Mutations in a minibinder against the flagellar protein FliT

A tyrosine lay at the centre of the modelled binding site on FliT, a flagellar protein from Hahella. Its ring belonged to a long, largely hydrophobic strip of helical surface, bordered by polar and charged side chains. A 66-residue minibinder was mutated against this site, and each design was compared with the baseline, the best design up to that point. Nothing was measured in a laboratory; structures and outcomes alike were computed predictions.

Target sequence: MSELSVLREKIESLVREEQWHQIAAMDEIVRDVVGKALESVTDESREAVRAQLNDIQQFYATAVARMQSRQGESAQELSSMQKSYRAAKSYLDSSKL

Starting binder sequence: SEEEEAEAELAAVLIAIAEVLEEEEEEDEDEDEDEEERRRRREFILEIIEMILAMARLILAKFALQ

This is the structural model for those sequences.
Amino acid sequence: MSELSVLREKIESLVREEQWHQIAAMDEIVRDVVGKALESVTDESREAVRAQLNDIQQFYATAVARMQSRQGESAQELSSMQKSYRAAKSYLDSSKL
Amino acid sequence: SEEEEAEAELAAVLIAIAEVLEEEEEEDEDEDEDEEERRRRREFILEIIEMILAMARLILAKFALQ
């Protein structure tokens, strides 16, 4: 079982248990494990690594959605999407893996 | 195509990050709230932002696999 597979299972369980603070606290570990997986990827493992990254991404998406719904989402979420787009794009353009 | 899907995913994440950042600015204008409650809300919002940033890094990592 690879480190990435272990990470995937851990994040899945934390999302199921709604342990948002613990997921956020794992950010440094997640970055380290993902970085190592990218460094060691091969032609044979590429699709498996992509699938595991996608699974982990989906677990984070689920967590965000549940956290936002607990705040009592307002009609403003949709109306602010266009303003939000430019700021986030600028941030990611300046950030690299 | 996988590239179009990845770009759409990244755009959605970018929108989500900016939306949360805008909500944080709006909440700072509310003077009627308890300082402790305001601090907890700000911390909660920062956790959401950290998770959204983690998603963006995963999308970029998927790009790097190509």
């Amino acid at each position: 079982m690879s480190e990435l597979s272990v990470l995937r299972e851990k994040i899945e369980s934390l999302v199921r248990e709604e342990q948002w603070h613990q997921i956020a606290a794992m950010d440094e570990i997640v970055r380290d494990v993902v970085g190592k997986a990218l460094e060691s990827v091969t032609d044979e493992s590429r699709e498996a690594v992509r699938a595991q990254l996608n699974d982990i991404q989906q677990f984070y998406a689920t967590a965000v959605a549940r956290m936002q719904s607990r705040q009592g989402e307002s009609a403003q979420e949709l109306s602010s999407m266009q303003k939000s787009y430019r700021a986030a794009k600028s941030y990611l353009d300046s950030s690299k893996l | 195509s996988e590239e179009e899907e990845a770009e759409a995913e990244l755009a959605a994440v970018l929108i989500a990050i900016a939306e949360v950042l805008e909500e944080e600015e709006e909440e700072d204008e509310d003077e009627d709230e308890d300082e402790e409650e305001r601090r907890r809300r700000r911390e909660f919002i920062l956790e959401i932002i950290e998770m959204i940033l983690a998603m963006a890094r995963l999308i970029l990592a998927k790009f790097a696999l190509q």

The starting binder laid its second helix along the strip. In the middle, its Met51, Ala54, Met55 and Leu58 surrounded the central tyrosine, target Tyr60. At one end, binder Phe44 and Ile48 rested on target Met67. At the other, binder Leu65 sat among target Leu38, Val41 and Val49, and binder Lys62 formed hydrogen bonds with target Asn54 and Gln57.

Design 1. A11F/R57L/L65Y was predicted to be very harmful. In the baseline, binder Ala11 had no lasting contact, Arg57 formed a salt bridge with target Asp27 while lying against the like-charged Arg31, and binder Leu65 nestled among target Leu38, Val41, Arg46, Val49 and Arg50. The mutant could not be placed reliably, so its contacts were unknown. A larger, more polar tyrosine may have fitted poorly where the leucine had been, but the three effects could not be separated.

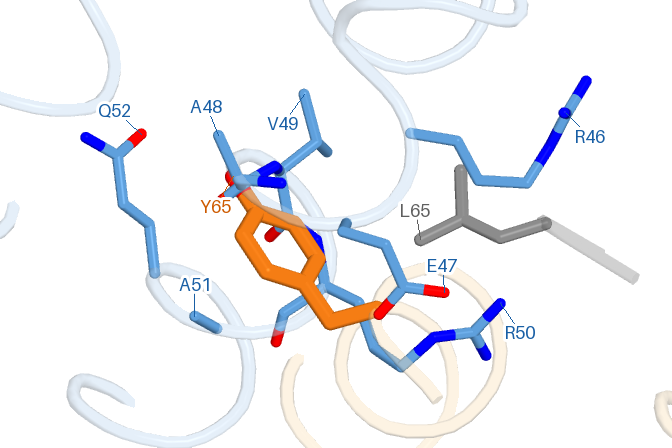
The L65Y site is shown near target Arg46, Val49 and Arg50, with the old side chain in gray, the new one in orange and target residues in blue. Throughout, dashed lines are the polar contacts of just the one model drawn; the text counts only contacts that most of the models share.

Design 2. The prediction for E26D/L58S was also strongly harmful. Binder Glu26 lay in a loop with no regular partner on the target, whereas Leu58 pressed against target Ile56, Gln57 and Tyr60. No dependable model of the new complex emerged. Exchanging leucine for a small, polar serine would remove hydrophobic surface from the middle of the interface, a likelier cause than the conservative loop mutation.

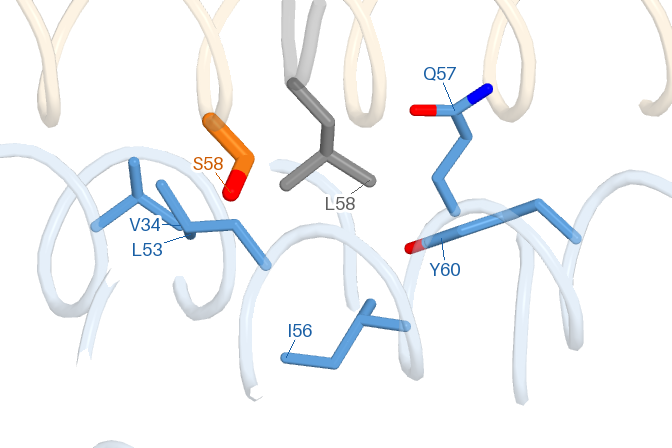
The L58S site is shown with target Val34, Leu53, Ile56, Gln57 and Tyr60.

Design 3. Together, A18N/E50W were predicted to be harmful. Binder Ala18 had only grazed target Ala88, as binder Glu50 had target Ala24. Both replacements were larger and may have needed more room, but the mutant's position was uncertain, and such slight earlier contacts did not explain the loss.

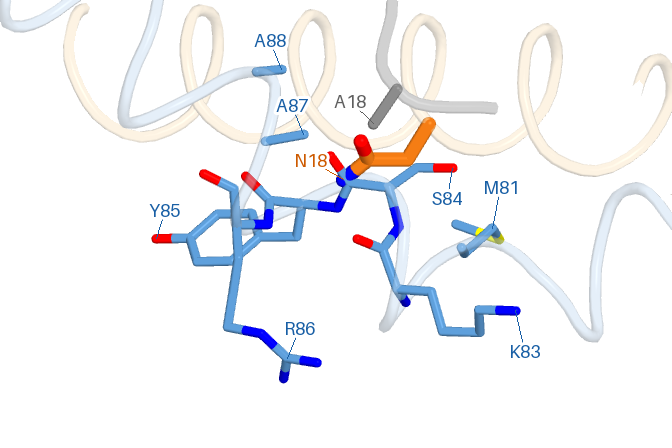
The A18N site is shown beside target Ser84, Tyr85 and Ala88.

Design 4. M55W, made alone, was predicted to be harmful. The flexible binder Met55 had lain across target Tyr60 and Ala61, and no trustworthy arrangement was found for the tryptophan version. The rigid indole ring was perhaps hard to accommodate among the binder side chains that surrounded it in this design.

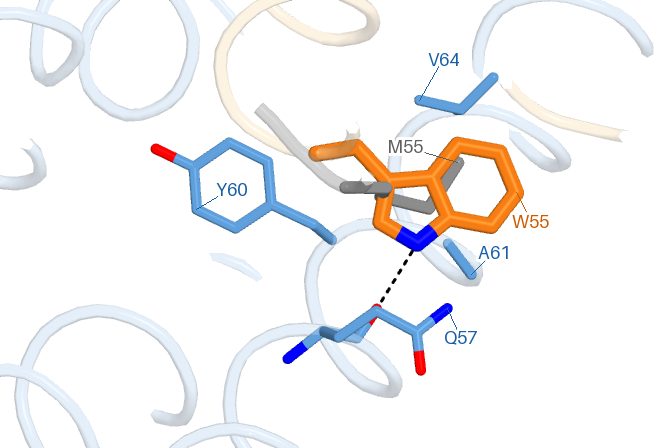
The M55W site is shown with target Gln57, Tyr60, Ala61 and Val64.

Design 5. E9T/M55I/L65Q came out as very harmful in the prediction. Binder Glu9 had merely brushed target Gln57, but binder Met55 had covered target Tyr60 and Ala61, and binder Leu65 had occupied the patch around target Leu38 and Val49. The new contacts could not be established. This was the second large loss involving a more polar residue at position 65, which suggested a preference for leucine there, although the branched isoleucine at 55 may have contributed.

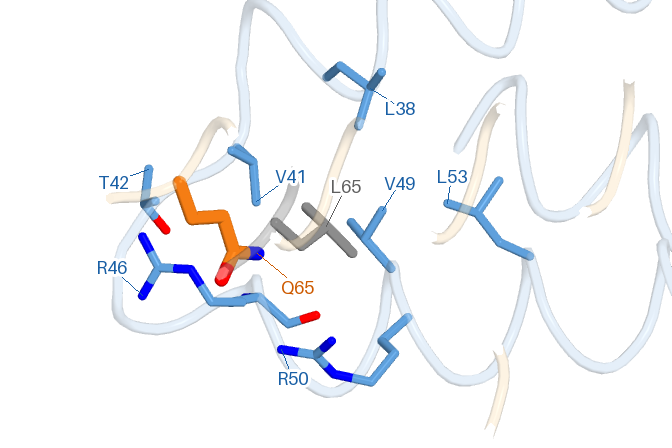
The L65Q site is shown among target Leu38, Val41, Arg46, Val49 and Arg50.

Design 6. The single mutation M51I was predicted to be helpful, and this design replaced the starting binder as the baseline. Binder Met51 had touched target Trp20, Ile23, Tyr60 and Met67. With isoleucine the binder shifted, and the side chain exchanged target Trp20 for Val64 while keeping its other partners. A compact, branched side chain probably suited this hydrophobic hollow because it filled the space with less flexibility to lose.

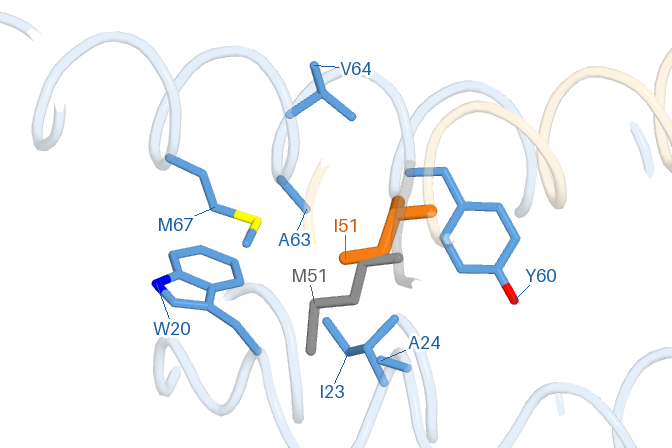
The M51I site is shown among target Trp20, Ile23, Tyr60, Val64 and Met67.

Design 7. E47N was predicted to be harmless, leaving the outcome about unchanged, and was not kept. Binder Glu47 had lain against target His21 and Ala24 and formed a hydrogen bond with the histidine. The shorter, neutral asparagine still touched both but lacked the bond. Neither that bond nor the negative charge appeared to matter much in this baseline.

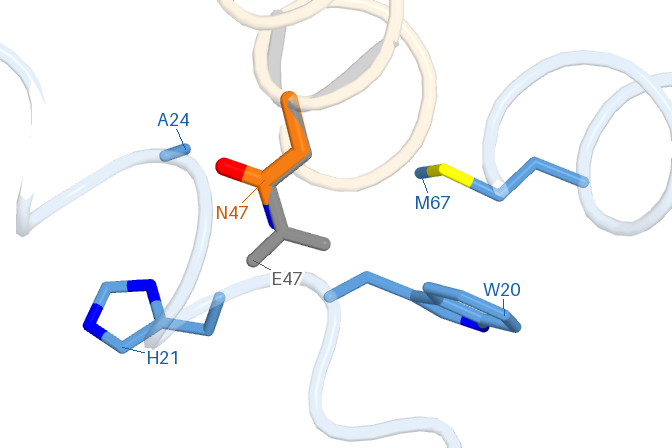
The E47N site is shown with target Trp20, His21, Ala24 and Met67.

Design 8. A very harmful effect was predicted for I48P/E50G/A61K. Binder Ile48, Glu50 and Ala61 had rested on target Met67, Ala24 and Leu38, respectively, and the mutant had no well-defined placement. Each mutation carried a plausible cost. Proline interrupts a helix's backbone hydrogen bonds, glycine loosens a helix, and lysine would bring a long, charged side chain up against a leucine.

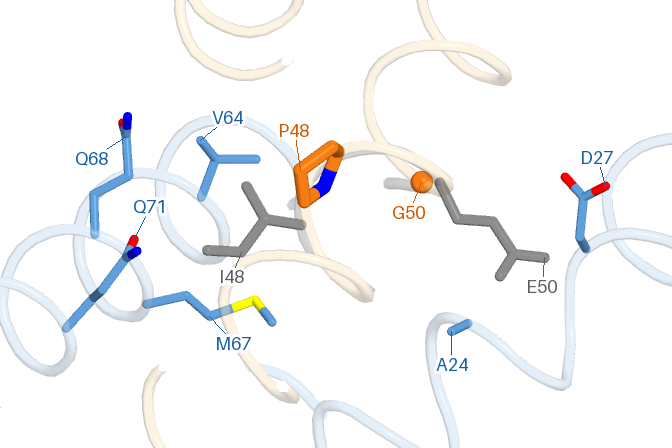
The I48P and E50G sites are shown with target Ala24, Asp27, Val64, Met67 and Gln68.

Design 9. I48M/M55W/R57Y was predicted to be helpful, and all three mutations joined M51I in the baseline. Binder Met48 kept the contact with target Met67 and extended to Gln68. Binder Trp55 covered target Tyr60 and Ala61, as methionine had, but also reached Val64 and Gln57, forming a hydrogen bond with the latter. Binder Tyr57 gave up the salt bridge to target Asp27 and lay on target Arg31 and Val34, ending the close approach of like charges. Elsewhere, binder Ile51 traded target Val64 for Trp20, and binder Ile59 and Lys62 loosened their hold on target Gln57. Since M55W alone had been harmful in design 4, its effect seemed to depend on its neighbours, possibly Ile51, or else the accompanying mutations outweighed its cost.

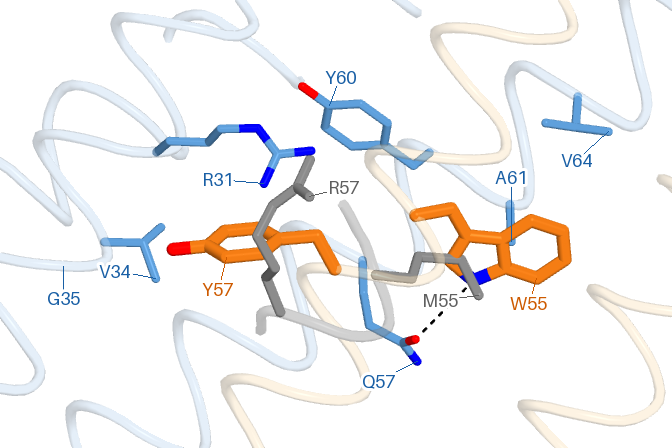
The M55W and R57Y sites are shown with target Arg31, Val34, Gln57, Tyr60, Ala61 and Val64.

Design 10. The pair E26F/I59F was predicted to be highly harmful. Binder position 26 remained without a steady partner, and Phe59 only skimmed target Gln57, like the isoleucine before it. The binder moved, however, and its Trp55 lost both the hydrogen bond to target Gln57 and the contact with Val64. Binder Lys62 regained a bond to target Gln57 but no longer rested on Arg50. The added rings thus gained no packing of their own, and one or both may have disturbed the seating of the tryptophan.

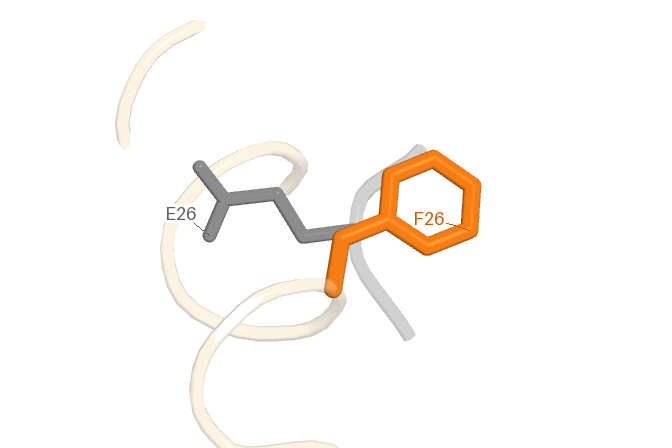
The E26F site is shown, with no target residue near enough to be drawn.

Design 11. F44Y/Q66S was helpful according to the prediction, and both mutations were carried forward. Binder Phe44 had touched target Met67 and Gln71, whereas the tyrosine lay against target Trp20 and Met67 and formed a hydrogen bond with the Met67 backbone. At the binder's end, Ser66 dropped the contact that glutamine had made with target Arg50. Binder Trp55 added a bond to the backbone of target Gln57, and binder Ile59 settled back against that residue. The new hydroxyl, anchoring an aromatic ring already at the interface, was a plausible source of the gain, though it was not tested alone.

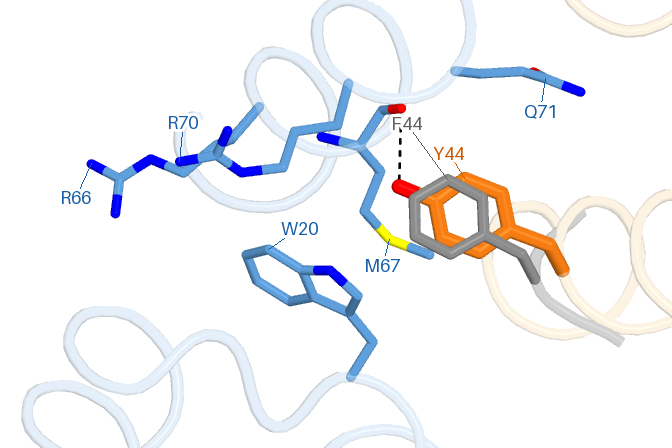
The F44Y site is shown with target Trp20, Met67, Arg70 and Gln71.

Design 12. On its own, L60R was predicted to be harmful. Neither leucine nor arginine at this binder position engaged the target consistently, so the contacts offered no explanation. The leucine may have supported the binder's own fold.

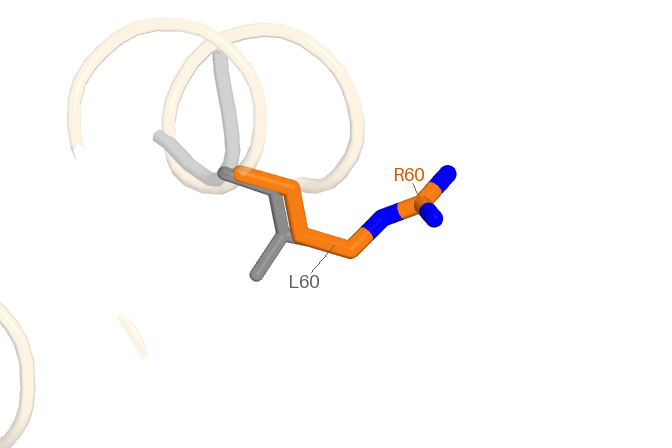
The L60R site is shown, with no target residue within drawing range.

Design 13. The combination E7Q/E47N/I52L was predicted to be harmful. Binder position 7 had no stable contact in either form, Asn47 again lacked the hydrogen bond to target His21, and binder Leu52 touched target Val64 as isoleucine had. The binder slid, bringing its Glu50 near the like-charged target Asp27. Despite some new contacts, it lost a salt bridge from its Glu2 to target Arg50 and hydrogen bonds from its Glu19 and Tyr44 to target Gln68 and Met67. Because E47N had been harmless in an earlier baseline, the altered shape at position 52 was a reasonable but unproven suspect.

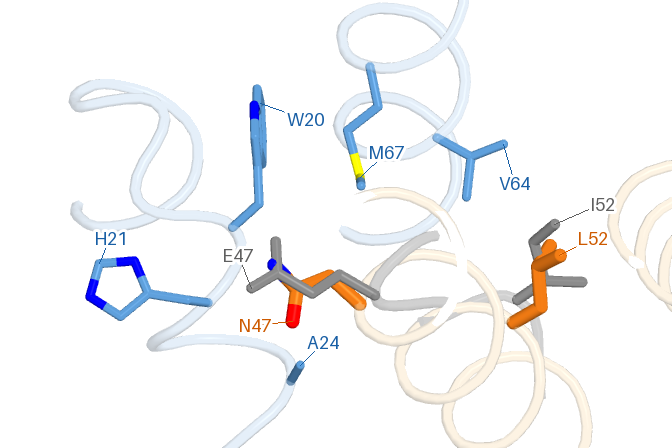
The E47N and I52L sites are shown with target Trp20, His21, Ala24, Val64 and Met67.

Design 14. A harmful effect was predicted for Y44E. Glutamate kept none of the tyrosine's contacts with target Trp20 and Met67, including the backbone hydrogen bond. Binder Glu47 drew closer to target Trp20 and His21, but binder Trp55 lost its bonds to target Gln57, and binder Glu2 its salt bridge to target Arg50. A charged carboxylate was probably a poor substitute for a ring on this hydrophobic surface.

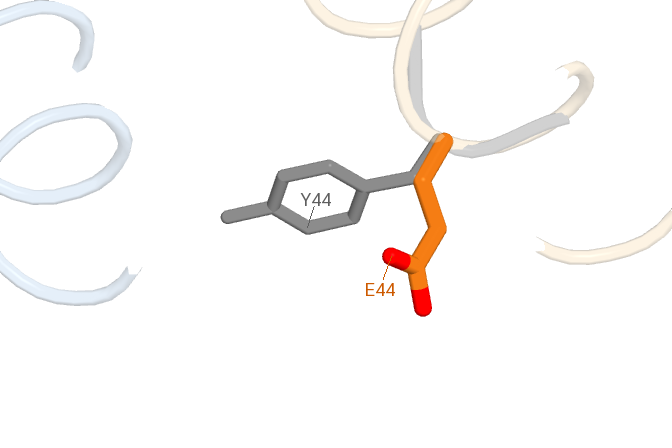
The Y44E site is shown, with no target residue close enough to appear.

Design 15. E19R/M48L/W55Q was predicted to be harmful. Binder Arg19 lost the glutamate's hydrogen bond to target Gln68 and found no other steady partner. Binder Leu48 retained target Met67 and Gln68 and added Val64. Binder Gln55 still touched target Tyr60 and Ala61, but no longer reached Val64 or engaged Gln57. Losing the broad indole surface and its hydrogen bonds seemed the likeliest cause, with a possible share for position 19.

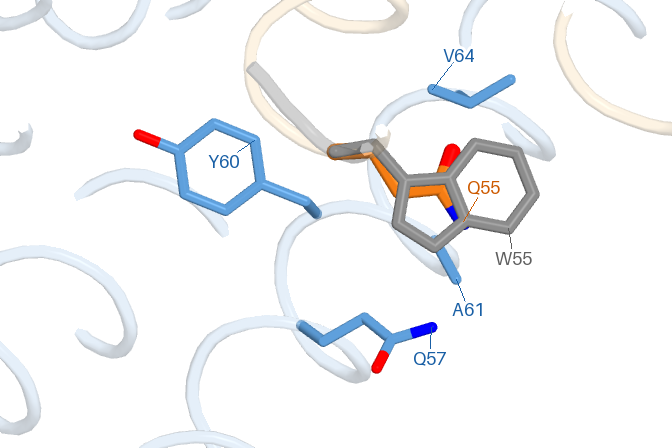
The W55Q site is shown with target Gln57, Tyr60, Ala61 and Val64.

Design 16. E19K/D32S was predicted to be helpful, and both mutations were kept. Binder Lys19 lay against target Gln68 in place of the glutamate's hydrogen bond, and the backbone of binder Ala16 now bonded to that glutamine. Binder position 32 had no persistent target contact before or after. The lysine's long aliphatic stem may have helped the first helix settle against the target, although an indirect effect of Ser32 could not be excluded.

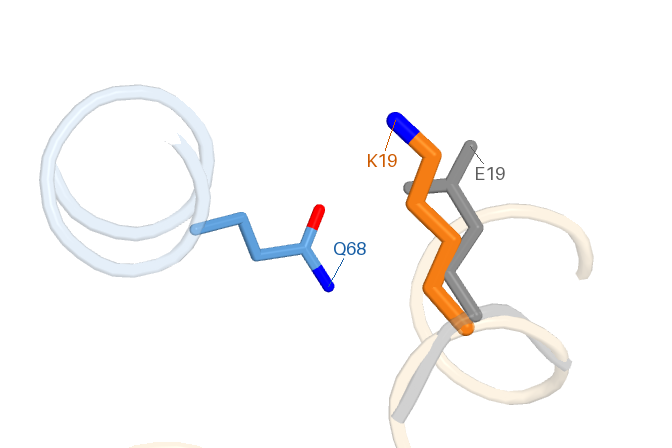
The E19K site is shown beside target Gln68.

Design 16 was the best overall. It carried E19K/D32S/F44Y/I48M/M51I/M55W/R57Y/Q66S, had a confidently modelled interface and was predicted to be far better than the starting binder.

Final binder sequence: SEEEEAEAELAAVLIAIAKVLEEEEEEDEDESEDEEERRRRREYILEMIEIILAWAYLILAKFALS

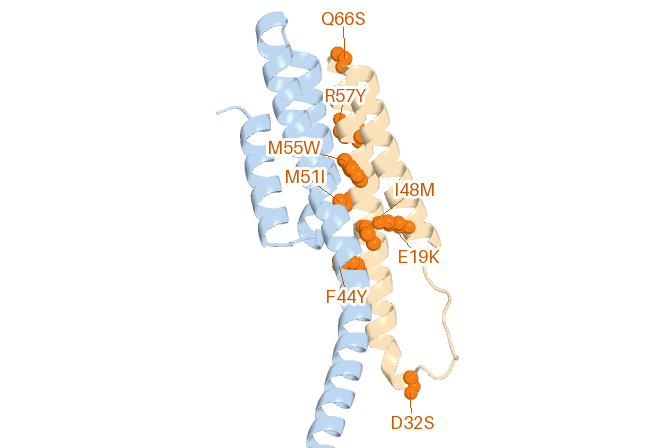
The whole final complex is shown with the target in pale blue, the binder in pale orange and the side chains that differ from the start as orange spheres.

Taken together, the predictions favored an unbroken binder helix with a hydrophobic face centred on target Tyr60. The core was a branched Ile51 in the hollow beside target Ile23 and Met67, a small Ala54, an aliphatic Leu58, and a Trp55 that spanned target Gln57 to Val64 while also forming hydrogen bonds. Of the retained mutations, only M51I was helpful in isolation, and the tryptophan was favored only in the company of Ile51, Met48 and Tyr57.

Toward one end, the favored binder offered an aromatic, hydrogen-bonding Tyr44 to target Trp20 and Met67, with its long Met48 and Lys19 side chains against target Gln68. Toward the other, it placed an uncharged Tyr57 on target Arg31 and Val34, Lys62 within bonding reach of target Asn54, and an aliphatic Leu65 among target Leu38, Val41 and Val49. The salt bridge to target Asp27 appeared dispensable, as did the hydrogen bond to target His21 in one baseline.

The predictions disfavored glutamate at binder position 44 and arginine at 60. With less certainty, because the mutations came in groups, they also disfavored polar replacements at 58 and 65, glutamine at 55, leucine at 52, lysine at 61, proline or glycine within the binding helix, and added aromatic rings that found no surface to cover.